Mutating a nanobody against a DUF3572 protein

The target is a DUF3572 domain-containing protein from Alphaproteobacteria: MPKDNDRGRGAPLETARQLALDALLFLAGDTLRITKFLNVTGMEAATLRERARDDETLIAVLEYLLADETLLFVFAANGSHRPDEVAPALERLQREGDMSGGRR

The starting nanobody, numbered sequentially along its chain, is: EVQLQESGGGLVQAGGSLRLSCAASGRTYNIDAMGWFRQAPGKEREFVAEIRLSGGSTYYADSVKGRFTISRDNAKNTVYLQMNSLKPEDTAVYYCAAVQSELLGIKYWGQGTQVTVSS

The site is mostly helical, with hydrophobic target residues such as Leu21, Leu24, Leu25, Ala28, Ile34 and Leu48 alongside polar Gln18, Asp22, Arg49 and Arg53. The binder reaches it with CDR1 residues Arg27 and Asn30 and CDR3 residues Gln100, Leu103 and Leu104. All structures and outcomes here are computed, so they are plausible estimates rather than measurements. Every mutation is in the binder, and each mutant is built from and compared with the best design so far.

What does Y29F do in CDR1? Predicted affinity is about unchanged. Tyr29 only grazes the target's Asp22 and Gly79, whereas Phe29 rests against its Asp22 and Leu25, and binder Arg27 gains a hydrogen bond to target His81. These contacts bring no clear benefit, and Tyr29 stays.

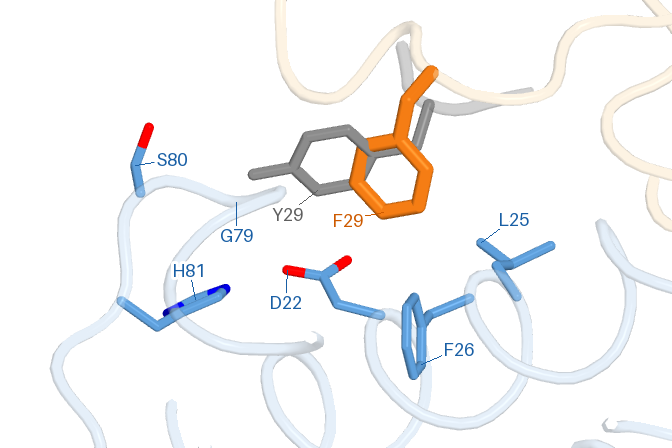
Y29F near target Asp22, Leu25 and Phe26, with the old side chain gray, the new one orange and target residues blue. Here and below, any dashes link polar atoms that lie close in one sampled model; the discussion ignores those that don't recur across predictions.

How does L103H/L104W fare in CDR3? It comes out behind in the prediction and is dropped. Leu103 touches the target's Ile34 and makes a backbone hydrogen bond to its Arg49, while Leu104 nestles among its Leu24, Ala28 and Leu48. The mutant cannot be placed reliably. Polar histidine or bulky tryptophan may suit this hydrophobic patch poorly.

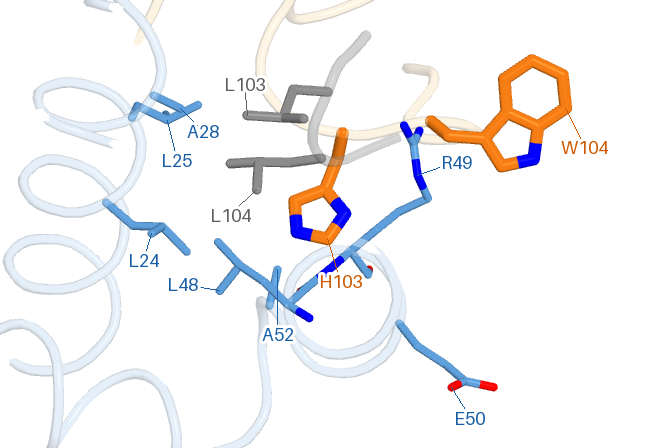
L103H/L104W laid onto the earlier pose, near target Leu24, Ala28, Leu48 and Arg49.

What follows from N30Y in CDR1? The modelled interaction is about as strong as before. Asn30 hydrogen-bonds to the backbone of target Leu25, and Tyr30 instead lies against target Leu25 and Phe26. The exchange of a polar contact for a hydrophobic one seems even, and Asn30 remains.

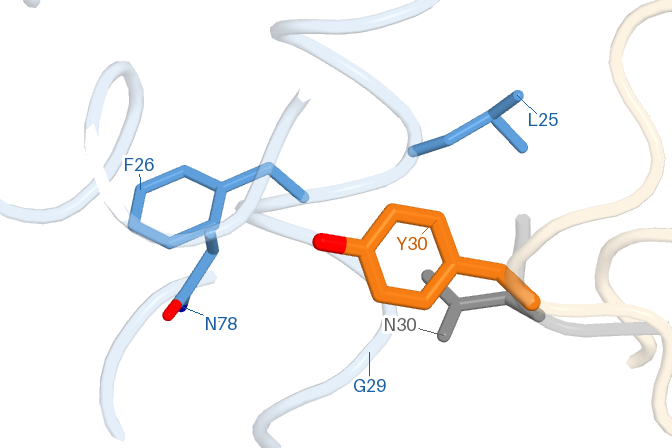
N30Y beside target Leu25 and Phe26.

What is the effect of I106L in CDR3? Predicted affinity increases, and the mutation is kept. Ile106 merely brushes the target's Leu21, Leu25 and Arg53, but Leu106 settles against its Leu21 and Arg53. Binder Tyr29 also gains a hydrogen bond to target Asp22, and binder Leu104 reaches target Leu25. Branching farther from the backbone probably lets leucine fit better.

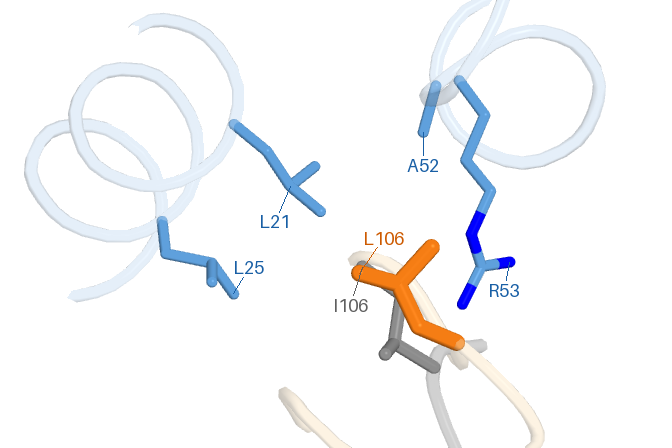
I106L near target Leu21, Leu25 and Arg53.

How does Y29I/N30H compare? It is far inferior by the score and is discarded. Beforehand, Tyr29 contacts the target's Asp22 and Leu25, hydrogen-bonding to the former, while Asn30 only skims that leucine. The mutant has no dependable pose. Isoleucine cannot make the hydrogen bond, but neither can the tolerated Phe29, so the cause is unclear.

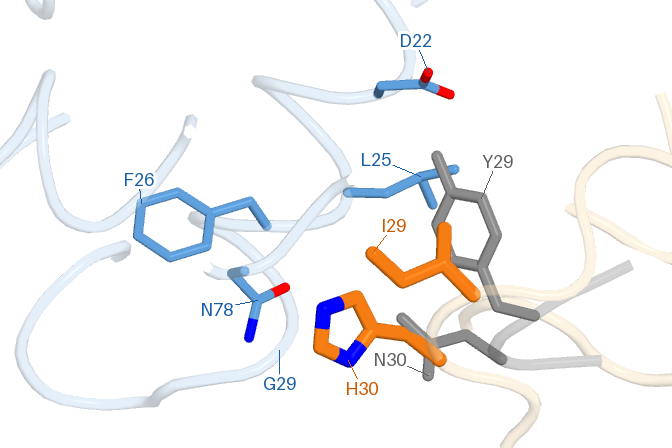
Y29I/N30H near target Asp22, Leu25 and Phe26.

What happens with R27Y/Q100L/L106W? The modelled interface deteriorates sharply, and none of the three is kept. The mutations replace Arg27, which forms a salt bridge with target Asp22, along with Gln100 against target Leu25 and Leu106 against target Leu21 and Arg53. With no trustworthy placement, lost charge pairing and added bulk are only possible explanations.

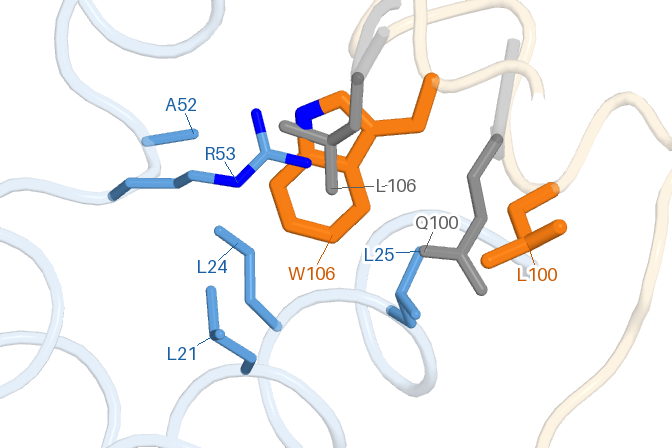
Q100L and L106W near target Leu21, Leu25 and Arg53.

What about L106P? Predicted affinity decreases greatly, so Leu106 stays. Leucine meets the target's Leu21 and Arg53, while the proline mutant finds no convincing pose. Proline has less reach and restricts the backbone, so it may reshape CDR3.

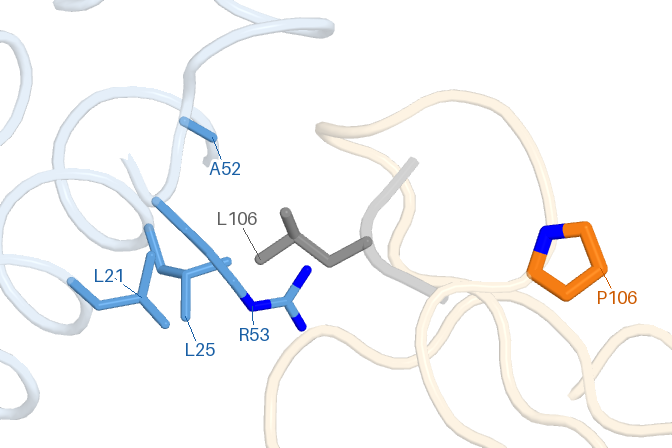
L106P laid onto the earlier pose, near target Leu21 and Arg53.

Where does R27H leave the design? It comes out ahead in the prediction and becomes the best design so far. Like arginine, His27 touches the target's Gln18 and Asp22, but a hydrogen bond to Asp22 replaces the salt bridge. Binder Tyr29 loses its contacts with that aspartate. A compact polar partner seems to serve better here than a long charged one.

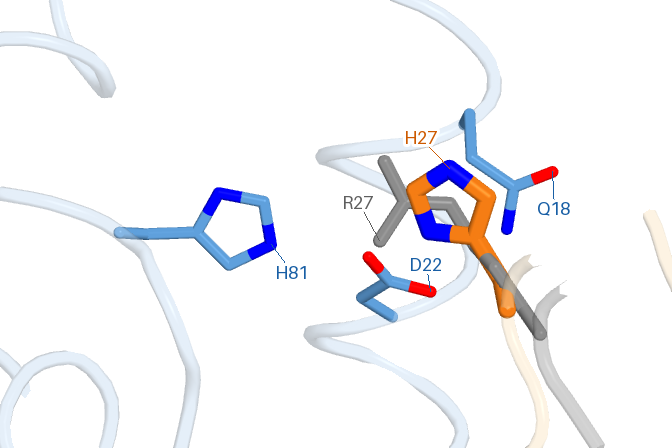
R27H beside target Gln18 and Asp22.

What does R52K/L103F bring? The modelled interaction gets stronger, and both mutations are carried forward. Binder position 52, in CDR2, has no lasting target contact with either side chain. Phe103 keeps leucine's contacts with target Ala28 and Ile34 and the backbone hydrogen bond to target Arg49, and now also leans against that arginine. Binder Leu106 picks up contact with target Arg53. The broad ring is the likelier contributor, though this pair cannot establish that.

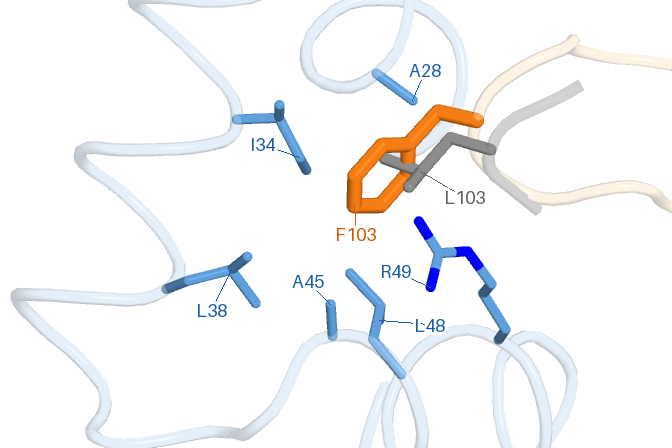
L103F among target Ala28, Ile34, Ala45 and Arg49.

How does H27Y perform? It is inferior by the score, and His27 is retained. Tyr27 lies against the target's Asp22 and Leu25, giving up histidine's contact with Gln18 and hydrogen bond to Asp22. The binder's Glu1 shifts from target Gln18 to Leu21 and Asp22, its Leu106 leaves target Arg53, and its Phe103 gains target Leu48. The larger ring may nudge the binder into a less favorable position.

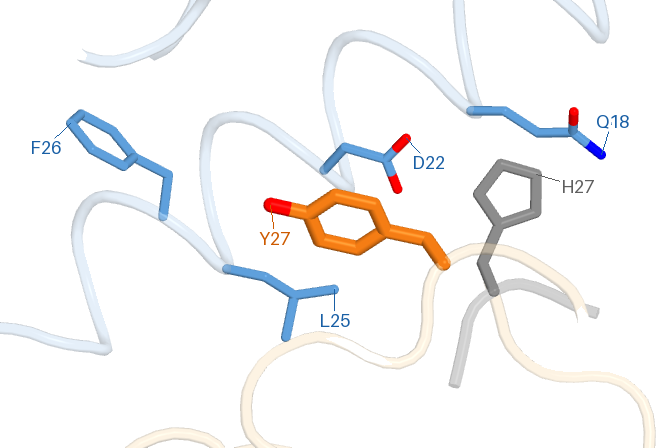
H27Y near target Gln18, Asp22 and Leu25.

What comes of Y29F/N30Y/G55D? The modelled interface improves, and all three are adopted. Tyr30 covers the target's Leu25 and Phe26, where Asn30 only grazed its Leu25 and Gly29. Phe29 gives up tyrosine's contact with target Leu25, and position 55 in CDR2 makes no steady contact before or after. Y29F and N30Y were each neutral in the starting design, so the gain may depend on the combination, the intervening mutations or Asp55.

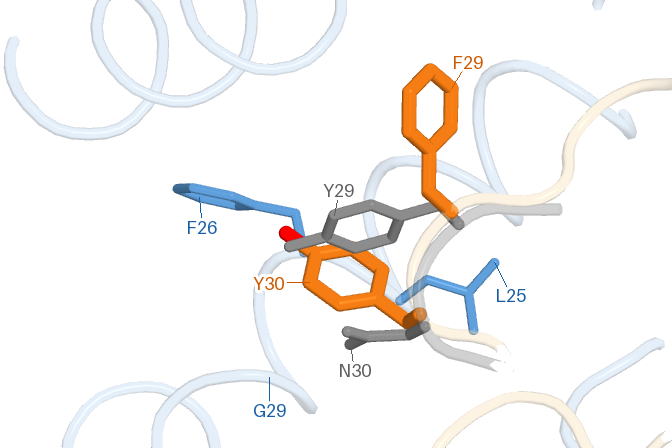
Y29F and N30Y near target Leu25, Phe26 and Gly29.

What does D32S do in CDR1? The prediction hardly moves, and Asp32 stays. Neither side chain engages the target consistently, which probably explains why removing the charge matters so little.

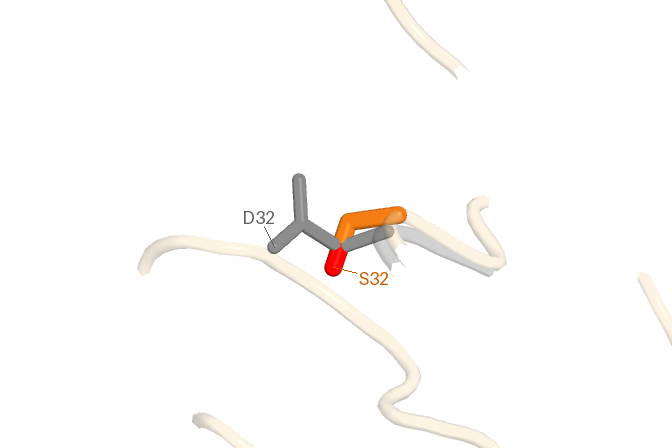
D32S, with no target residue close enough to be drawn.

How does S101T fare in CDR3? The modelled interaction gets much weaker, and Ser101 is kept. Serine lightly touches the target's Leu25 and Ala28, threonine presses against both, and binder Tyr30 gains contact with target Gly29. These added contacts do not explain the loss, although the extra methyl group might strain the loop.

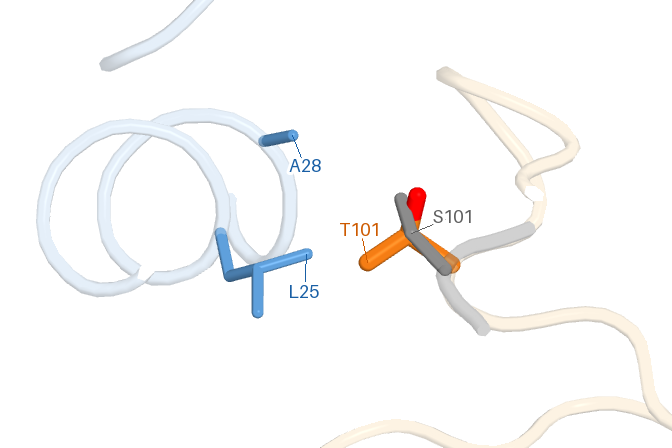
S101T beside target Leu25 and Ala28.

What is the result of H27S/L106Y/Y108Q? It falls far behind in the prediction and is set aside. Before the change, His27 hydrogen-bonds to target Asp22, Tyr108 of CDR3 hydrogen-bonds to target Arg53, and Leu106 now only brushes the surface around target Leu21. The mutant's placement is too uncertain to interpret. Shorter side chains may miss their partners, or Tyr106 may be too large.

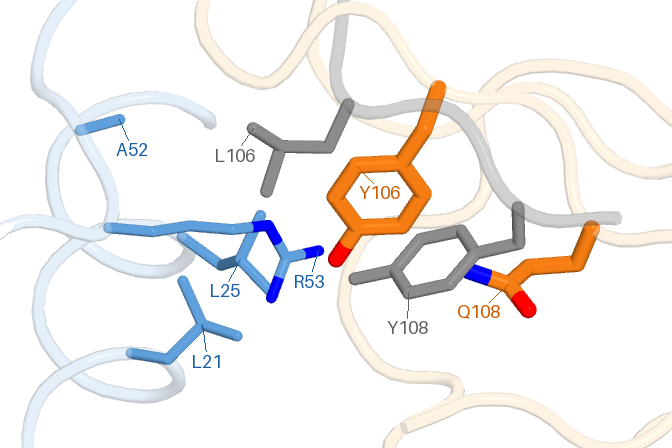
L106Y and Y108Q near target Leu21, Ala52 and Arg53.

What happens with F103L? Predicted affinity decreases, so Phe103 remains. Leucine preserves the contacts with target Ala28 and Ile34 and the backbone hydrogen bond to target Arg49, but loses the ring's packing against that arginine and target Ala45. Because Lys52 stays in the binder, this mutant isolates the benefit of phenylalanine, which probably fills the patch more fully.

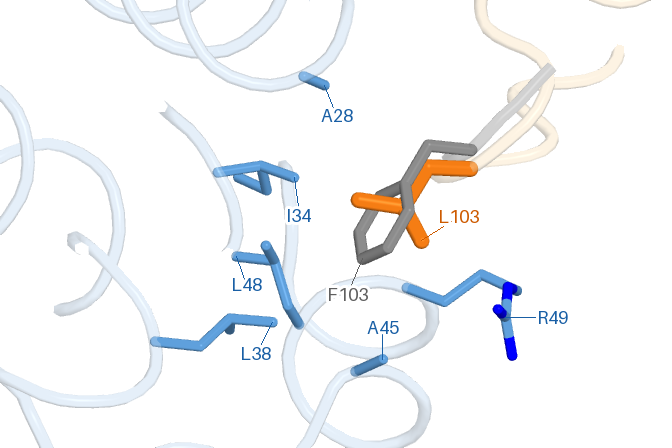
F103L among target Ala28, Ile34, Ala45 and Arg49.

How does Y30E/F103L/Y108F compare? The modelled interface deteriorates greatly, and the mutant is dropped. Glu30 trades tyrosine's contacts with target Leu25 and Phe26 for a hydrogen bond to target Asn78. Leu103 again covers less surface, and Phe108 lacks the hydroxyl that bonded to target Arg53, although binder Glu102 gains a backbone hydrogen bond to that chain's Arg49. The loss exceeds that of F103L alone, suggesting that at least one of the tyrosines matters.

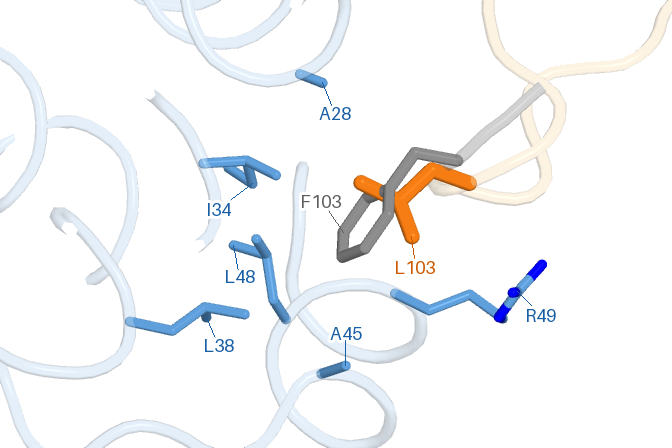
F103L near target Ala28, Ile34, Ala45 and Arg49.

The best design overall carries R27H/Y29F/N30Y/R52K/G55D/L103F/I106L. It is far superior to the start by the score, and its predicted interface is moderately confident.

Its sequence is: EVQLQESGGGLVQAGGSLRLSCAASGHTFYIDAMGWFRQAPGKEREFVAEIKLSDGSTYYADSVKGRFTISRDNAKNTVYLQMNSLKPEDTAVYYCAAVQSEFLGLKYWGQGTQVTVSS

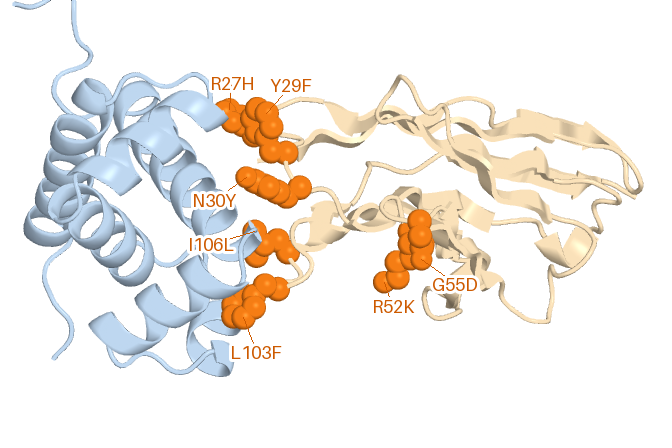
The final complex, with the target pale blue, the binder pale orange and side chains that differ from the start as orange spheres.

Against this target, the predictions favor a hydrophobic CDR3 center, with Phe103 spanning the target's Ala28, Ile34, Ala45 and Arg49, and Leu104 among its Leu24, Ala28 and Leu48. Binder Gln100 and Tyr30 cover target Leu25, with the tyrosine also reaching Phe26. At the polar edges, the binder's His27 hydrogen-bonds to target Asp22, its Tyr108 to target Arg53, and its framework Glu1 pairs with that arginine and bonds through the backbone to target Gln18.

The predictions also favor serine at binder position 101 and leucine at 106, although both touch the target only lightly in the end. They disfavor Thr101, Pro106, Tyr27 and a return to Leu103 in the binder. Large aromatics at 104 or 106 and the removal of Tyr30 or Tyr108 also look risky, though these appear only in combination with other mutations.